Designing an antibody Fv against the endonuclease ai2b

The target is the intron-encoded DNA endonuclease ai2b of Dictyostelium discoideum: MRIQIEKDQLGWVAGLLDSCGNIMFSKTHVSGNIEIKLKLTDYECLENMKTKYGGAVKVSRTGTRYRLNHSEGLKKLLEDINGQIRIPVRVKKVKEVCEKNNIEIKYPDKELSLDTAWLSGFFDGVGSIVINQTTLENKKQLVLTFNQKNNQILIKIQRIVGGNFYINTNTQSGKYKYALYFTSKEEILQLYEYFKKYPSRAYKNKRIGLIPQYYELQTLMTSIHDNQLQETLWKKFMIQWDYKEIDEIQSGEILKQKGVIR

The starting antibody Fv is: VH: QVQLQQWGAGLLKPSETLSLTCAVYGGSFSGYYWSWIRQPPGKGLEWIGDIYHYGVTYYNPSLKSRVTISVDTSKNQFSLKLNSVTAADTAVYYCAREVDIMSGSDTFAFDIWGQGSLVTVSS VL: DIQMTQSPTSLSASVGDRVTITCRASQSISSYLTWYQQKPEKAPKSLIYMASSLQSGVPSRFSGSGSGTDFTLTISSLQPEDFATYYCQQYDSYPYTFGQGTRLEIK

The predicted pose of the binder on its target:
Amino acid sequence: MRIQIEKDQLGWVAGLLDSCGNIMFSKTHVSGNIEIKLKLTDYECLENMKTKYGGAVKVSRTGTRYRLNHSEGLKKLLEDINGQIRIPVRVKKVKEVCEKNNIEIKYPDKELSLDTAWLSGFFDGVGSIVINQTTLENKKQLVLTFNQKNNQILIKIQRIVGGNFYINTNTQSGKYKYALYFTSKEEILQLYEYFKKYPSRAYKNKRIGLIPQYYELQTLMTSIHDNQLQETLWKKFMIQWDYKEIDEIQSGEILKQKGVIR
Amino acid sequence: QVQLQQWGAGLLKPSETLSLTCAVYGGSFSGYYWSWIRQPPGKGLEWIGDIYHYGVTYYNPSLKSRVTISVDTSKNQFSLKLNSVTAADTAVYYCAREVDIMSGSDTFAFDIWGQGSLVTVSS
Amino acid sequence: DIQMTQSPTSLSASVGDRVTITCRASQSISSYLTWYQQKPEKAPKSLIYMASSLQSGVPSRFSGSGSGTDFTLTISSLQPEDFATYYCQQYDSYPYTFGQGTRLEIK
Repeated sequence: MRIQIEKDQLGWVAGLLDSCGNIMFSKTHVSGNIEIKLKLTDYECLENMKTKYGGAVKVSRTGTRYRLNHSEGLKKLLEDINGQIRIPVRVKKVKEVCEKNNIEIKYPDKELSLDTAWLSGFFDGVGSIVINQTTLENKKQLVLTFNQKNNQILIKIQRIVGGNFYINTNTQSGKYKYALYFTSKEEILQLYEYFKKYPSRAYKNKRIGLIPQYYELQTLMTSIHDNQLQETLWKKFMIQWDYKEIDEIQSGEILKQKGVIR
Repeated sequence: QVQLQQWGAGLLKPSETLSLTCAVYGGSFSGYYWSWIRQPPGKGLEWIGDIYHYGVTYYNPSLKSRVTISVDTSKNQFSLKLNSVTAADTAVYYCAREVDIMSGSDTFAFDIWGQGSLVTVSS
Repeated sequence: DIQMTQSPTSLSASVGDRVTITCRASQSISSYLTWYQQKPEKAPKSLIYMASSLQSGVPSRFSGSGSGTDFTLTISSLQPEDFATYYCQQYDSYPYTFGQGTRLEIK
């Protein structure tokens, strides 16, 4: 029981690896090399991985990179994620790394569900949550999205939590071709309840925390007839939602801490 | 050893409903996707759709409006219905087991196939 | 849908020959490709998965290569039992799609 609860929380690492992990072999690192690249503002969760597994975190103005290639940390990470990788090309790579480290590969024995942090880790790698301004009546629309280059895993996610597909017909420049998106209040609140149990460990968790306030404000707007008051209330909310100034301050502190800037 | 046996009517008139059943012997029904695949005479293979053992389906968009795949877990069977057939639906129809990571394997394949059923739709 | 185009449509060869069959996807499928062999009046049999990984029990004379959009099946020294029709199949995205097939005949 306690071991299963801890394994469910370790699903976050597996979900992150499935979404954006890179597993490589080199002649100098025959046991394998794991790399994860995230936004600069997501530095903290990669530092937590460094604390747990070892390895290195490198920061720059373009992002944050975690790299793990030494045998003790790699074995611990592999044991923690074993049986939780769900993307076929990643399963093949994890199998190769496990073989080189004398670890018996395990495969998922449960269908994807909301009882693990896997979806939260996957969201942190390829997900987004934004507020779009519609062109009619200045209405706002909350959109939560999972992005992928194919629809395999997105169809499995849809079977659990719903959502609608968007297919990007402009596939040049390495953009994701498929997106599973959510605009329904009911569907987004279901995901909010999931994230309460299995929080995002990325900076986007701050926006997730504002989801109830977004819907409370939206409801309030149905009773307000003064356009200036509506704009003022949305402006106050959007200051909290739009973390551009906060992101720049936090990014600068990280760069100063690592000696990239003064 | 896992085997798939399939049966159903093989000669249909236009506008009738194609109905095939596939039974799974000698192995687990749970933990797999089960597919229907067809092959028109002298032509290639077309995937029709699949079903997970709890009844969740995905259909080829080209056939989605006419196709139903269902499961009877008490009998370890799954079935195909294709409405409003035409001569273009004449083919050998196969049931198949779809293996992926959920099946305890790092492979992807339709690894076990039924014997095939020729369905002819008169012109 | 992702179209899979095989080349050639048919091929004549002798026992001992090296045979190459190609498969092209209409968009990138990474390495999500399986090769099948089908003999007359029988169901297909999988040979290679993930573009290059050999299925258990398949002879080592079969090999696969490629990623992205262009893939190749090679038989290094053709045997009598290898005369069949070969299909590629992508599993990158639903719906799964097959190539039109390559018929390999004895010369």

The target site combines a patch from R86 to K95, a loop from Y107 to E111, a stretch from N150 to R159, and the strand residues K177 and Y178. Numbering is sequential along each chain, and residues without a heavy-chain or light-chain label belong to the target. All structures and outcomes here are computed predictions, untested by experiment. Each candidate is compared with the working design, the best so far.

1. Problem: What does light-chain Y94I, in CDR-L3, do to the starting design? Solution: It is expected to hurt greatly, so tyrosine stays. The tyrosine rests against I155 and makes a backbone hydrogen bond to N151, whereas with isoleucine the antibody cannot be placed reliably. A short, branched side chain may be a poor substitute for the broad ring.

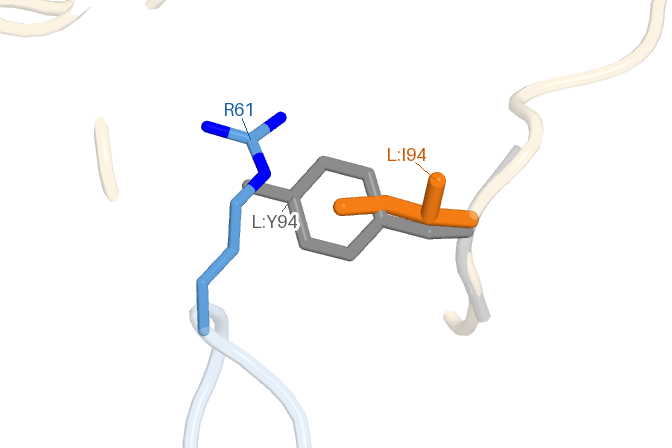
Light-chain Y94I, with the old binder overlaid on the new pose, shows the old side chain in gray, the new in orange and target R61 in blue. The close-ups each come from a single predicted structure, whose polar contacts are dashed; only those that persist from model to model count as bonds in the text.

2. Problem: How does heavy-chain V56S, in CDR-H2, fare? Solution: The change is computed to be favorable and enters the working design. Valine lies against R159, while serine makes a backbone hydrogen bond to it. Heavy-chain D50 also gains a salt bridge with R159, and light-chain Y32 meets Q152. A small polar residue may leave the arginine better placed for polar partners.

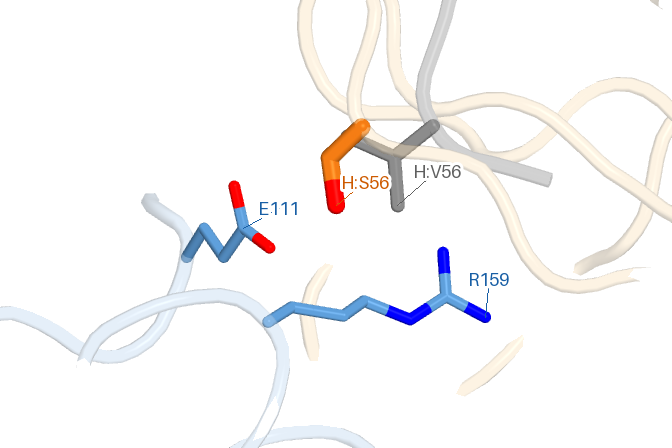
Heavy-chain V56S is shown with target E111 and R159.

3. Problem: What follows from heavy-chain M102Q, in CDR-H3? Solution: It is computed to be about neutral, and methionine stays. Methionine touches E111 and K156; the similarly sized but polar glutamine keeps only E111. Heavy-chain Y33 picks up K156 and a hydrogen bond to R159, perhaps offsetting losses such as the contact of heavy-chain I101 with R86.

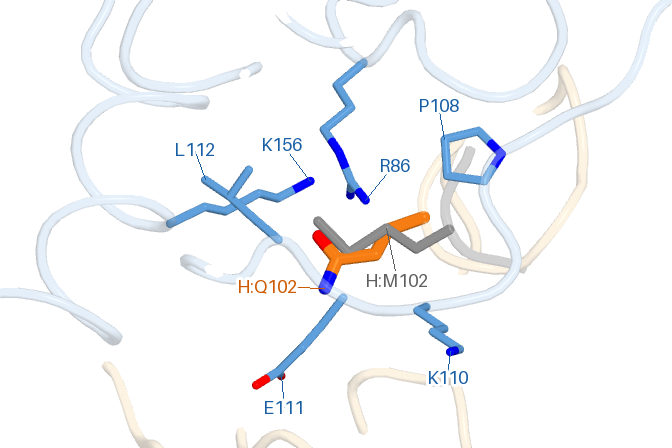
Heavy-chain M102Q appears among target residues including K110, E111 and K156.

4. Problem: Does heavy-chain S56E help or hurt? Solution: It is expected to hurt severely and is dropped. Serine's backbone bonds to R159, but glutamate yields no dependable model of the complex. Although an acid could pair with arginine, its greater length or repulsion from nearby E111 may outweigh that attraction.

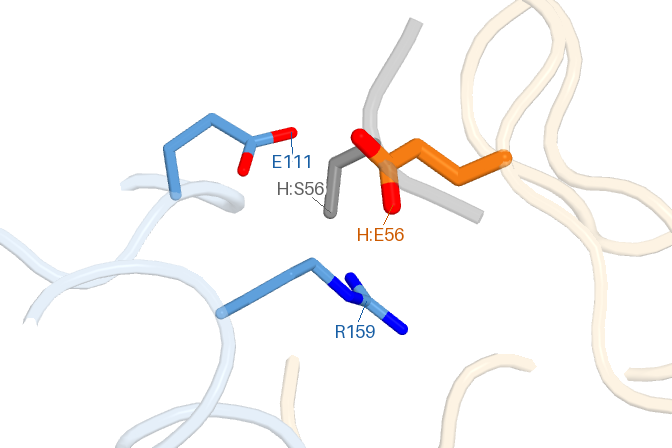
Target E111 and R159 accompany heavy-chain S56E.

5. Problem: What happens when heavy-chain Y54S, in CDR-H2, comes with light-chain M50W, in CDR-L2? Solution: The pair is expected to help, and both carry forward. The tyrosine has no consistent partner, whereas serine hydrogen-bonds to E111. Tryptophan covers P88 and K92, as methionine does, but lacks its V89 contact. Heavy-chain Y52 gains a hydrogen bond to D109, while heavy-chain D100 loses its salt bridge with K156. Neither change can be credited alone.

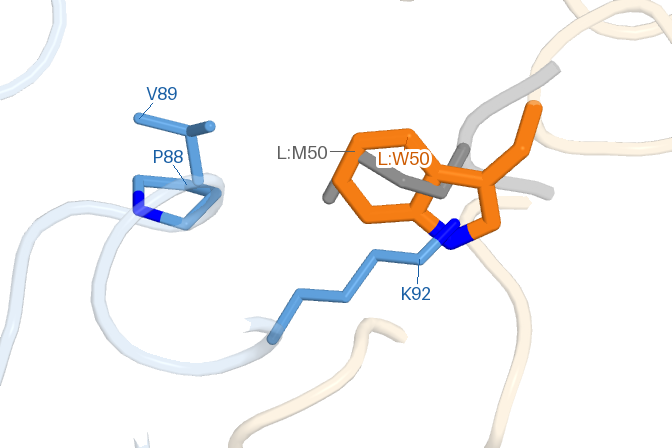
Light-chain M50W is drawn with target P88, V89 and K92.

6. Problem: How do heavy-chain S54Y and light-chain S93L fare together? Solution: They are computed to be strongly unfavorable, and neither is kept. Heavy-chain S54 bonds to E111, and light-chain S93, in CDR-L3, only grazes N150, N151, Q152 and Y178. With both enlarged, the antibody's placement is uncertain. Losing the hydrogen bond or crowding a polar patch could be responsible.

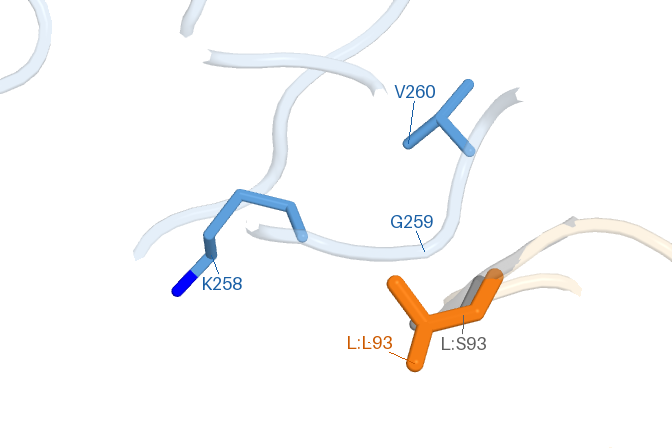
Light-chain S93L is shown with target K258, G259 and V260, with the old binder overlaid on the new pose.

7. Problem: What about heavy-chain S54Y with light-chain W50H? Solution: This pair is expected to hurt greatly, leaving the working design unchanged. It replaces both the serine that bonds to E111 and the tryptophan over P88 and K92, and no trustworthy arrangement emerges. Histidine offers less nonpolar surface, though its share of the effect is unknown.

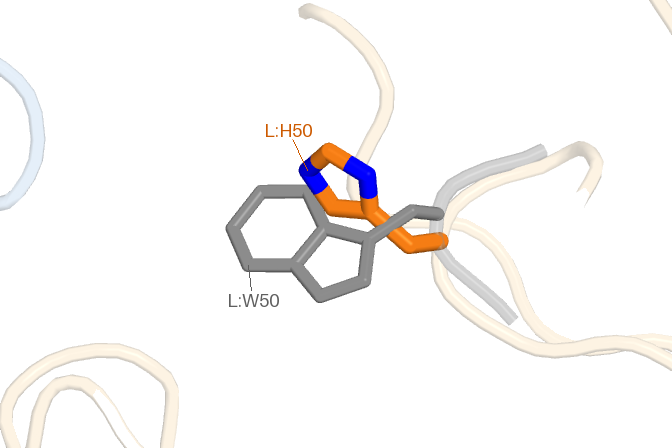
Light-chain W50H is shown with the old binder overlaid on the new pose.

8. Problem: And if heavy-chain S54Y comes with light-chain W50F? Solution: The result is computed to be highly unfavorable, and the pair is set aside. Phenylalanine could in principle supply a nonpolar ring for P88 and K92, but the complex is too uncertain to read contacts from. The smaller ring, the removal of the serine that bonds to E111, or both may matter.

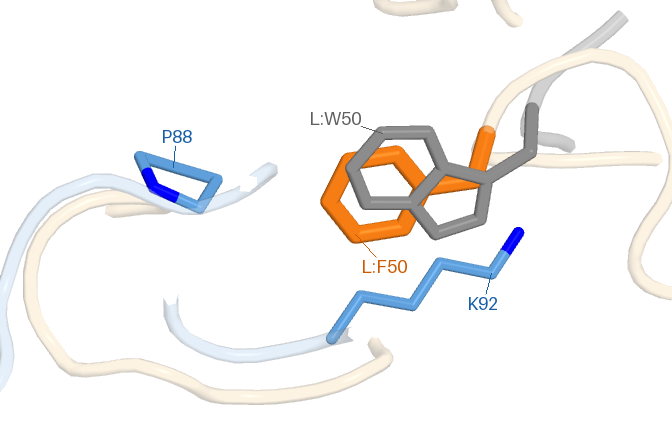
Light-chain W50F appears with target P88 and K92.

9. Problem: What do heavy-chain S54Y and Y58H, both in CDR-H2, do? Solution: They are expected to hurt badly and are discarded. The antibody sits differently: heavy-chain position 58 trades packing against I155 for a hydrogen bond to E111, while heavy-chain position 54 leaves E111 and merely brushes K7. Candidates 6 to 9 share heavy-chain S54Y, making it a plausible common cause. However, none isolates it, and the starting design accommodates that tyrosine.

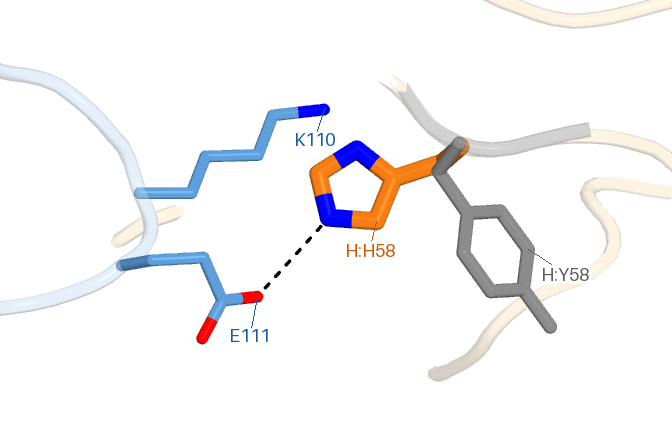
Heavy-chain Y58H is drawn with target K110 and E111, with the old binder overlaid on the new pose.

10. Problem: How does heavy-chain M102I compare with the working design? Solution: It is computed to be unfavorable, so methionine remains. Methionine now lies against R86, P108 and K110. Isoleucine keeps the first two but misses K110, and heavy-chain S103 loses its hydrogen bond to that lysine. Branching next to the backbone may fit this loop poorly.

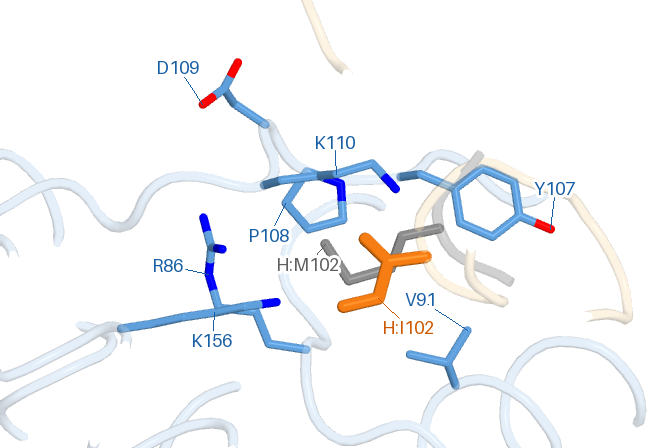
Heavy-chain M102I is shown among target residues including R86, P108 and K110.

11. Problem: What does heavy-chain M102L do? Solution: It is expected to help and joins the working design. Leucine gives up R86 but keeps P108 and K110. Heavy-chain D100 gains contact with K110, and heavy-chain S56 recovers its backbone bond to R159. Like methionine and glutamine, leucine has no branch next to the backbone, and its compact nonpolar tip may fit more snugly than theirs.

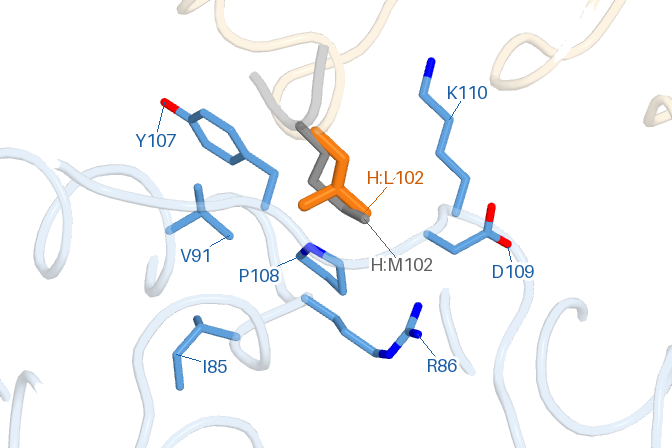
Heavy-chain M102L appears with target residues including R86, P108 and K110.

12. Problem: What is the effect of heavy-chain S103Q, in CDR-H3? Solution: The change is computed to be unfavorable and is not kept. Both side chains hydrogen-bond to K110, so the cost may lie elsewhere. Heavy-chain D106 loses its salt bridge with K95, and the two contacts gained in candidate 11 disappear. New hydrogen bonds to E111, Y107 and K95 apparently do not compensate.

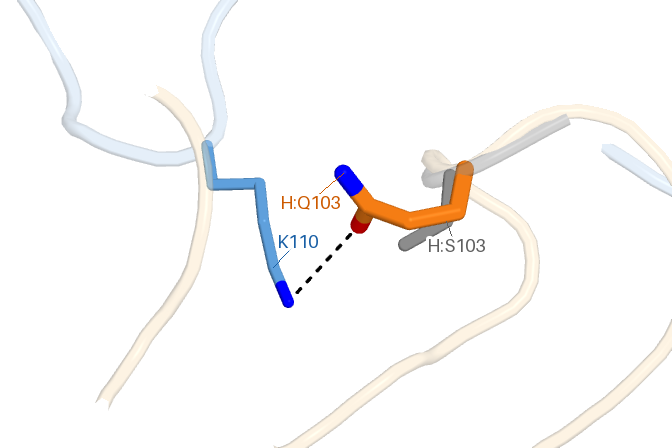
Heavy-chain S103Q is drawn beside target K110.

13. Problem: How does heavy-chain G104W, in the same loop, fare? Solution: It is expected to hurt greatly, so glycine stays. Glycine scarcely reaches Y107, while tryptophan lies against P88, V91 and K92. Contacts shift elsewhere: heavy-chain D100 switches its salt bridge from K110 to K156, and heavy-chain S56 trades its bond to R159 for one to E111. The ring may crowd an occupied patch, or the loop may need glycine's flexibility.

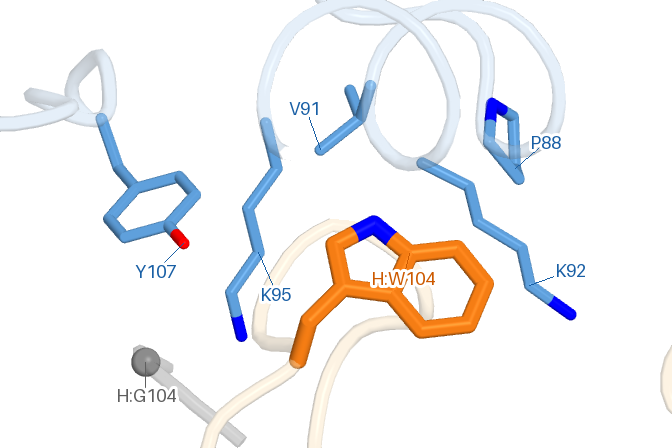
Heavy-chain G104W is shown with target P88, V91, K92, K95 and Y107, with the old binder overlaid on the new pose.

14. Problem: What follows from heavy-chain D50W, in CDR-H2? Solution: It is computed to be favorable and is kept. Aspartate forms a salt bridge with R159, which tryptophan only skims. Heavy-chain T57 takes over the backbone bond to R159 from heavy-chain S56, which now bonds to E111, while heavy-chain Y33 loses contact with K156 and R159. The benefit may come from resettling the loop, but the contacts do not clearly explain it.

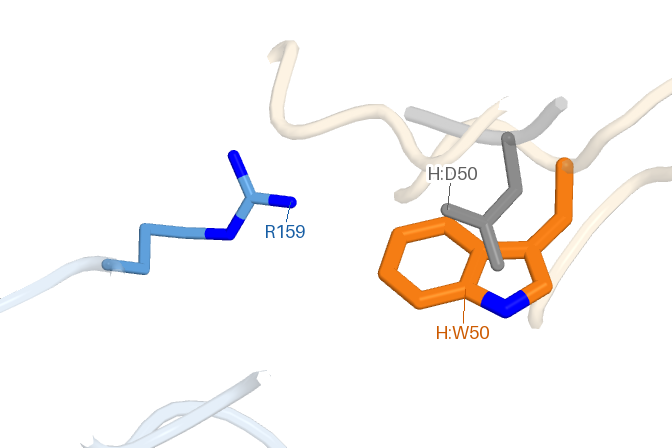
Heavy-chain D50W appears with target R159.

The best design is candidate 14, computed to be far more favorable than the start. It carries heavy-chain D50W, Y54S, V56S and M102L, plus light-chain M50W.

Its sequence is: VH: QVQLQQWGAGLLKPSETLSLTCAVYGGSFSGYYWSWIRQPPGKGLEWIGWIYHSGSTYYNPSLKSRVTISVDTSKNQFSLKLNSVTAADTAVYYCAREVDILSGSDTFAFDIWGQGSLVTVSS VL: DIQMTQSPTSLSASVGDRVTITCRASQSISSYLTWYQQKPEKAPKSLIYWASSLQSGVPSRFSGSGSGTDFTLTISSLQPEDFATYYCQQYDSYPYTFGQGTRLEIK

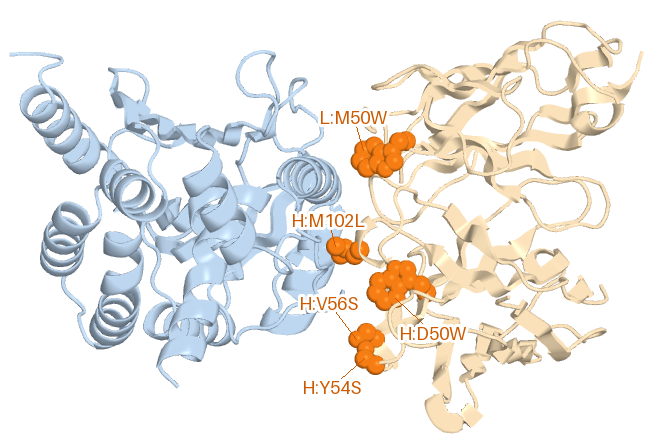
The final complex shows the target in pale blue, the binder in pale orange and the side chains that differ from the start as orange spheres.

Against this target, the predictions favor nonpolar cover for the patch around P88 and K92, supplied by heavy-chain I101 and light-chain Y32 and W50. Tyrosines at heavy-chain 58 and light-chain 94 rest on I155, while the CDR-L3 backbone bonds to N150, N151 and Q152. Leucine is preferred at heavy-chain 102, against P108 and K110.

Around the charged residues, the predictions favor small polar partners: serines at heavy-chain 54 and 56 for E111, and at heavy-chain 103 for K110. Heavy-chain D100 and D106 pair with K110 and K95. R159 is served by a backbone hydrogen bond, with tryptophan preferred over aspartate at heavy-chain 50.

The predictions argue against isoleucine at light-chain 94 or heavy-chain 102, glutamate at heavy-chain 56, glutamine at heavy-chain 103 and tryptophan at heavy-chain 104. They also disfavor every tested pair that returns tyrosine to heavy-chain 54.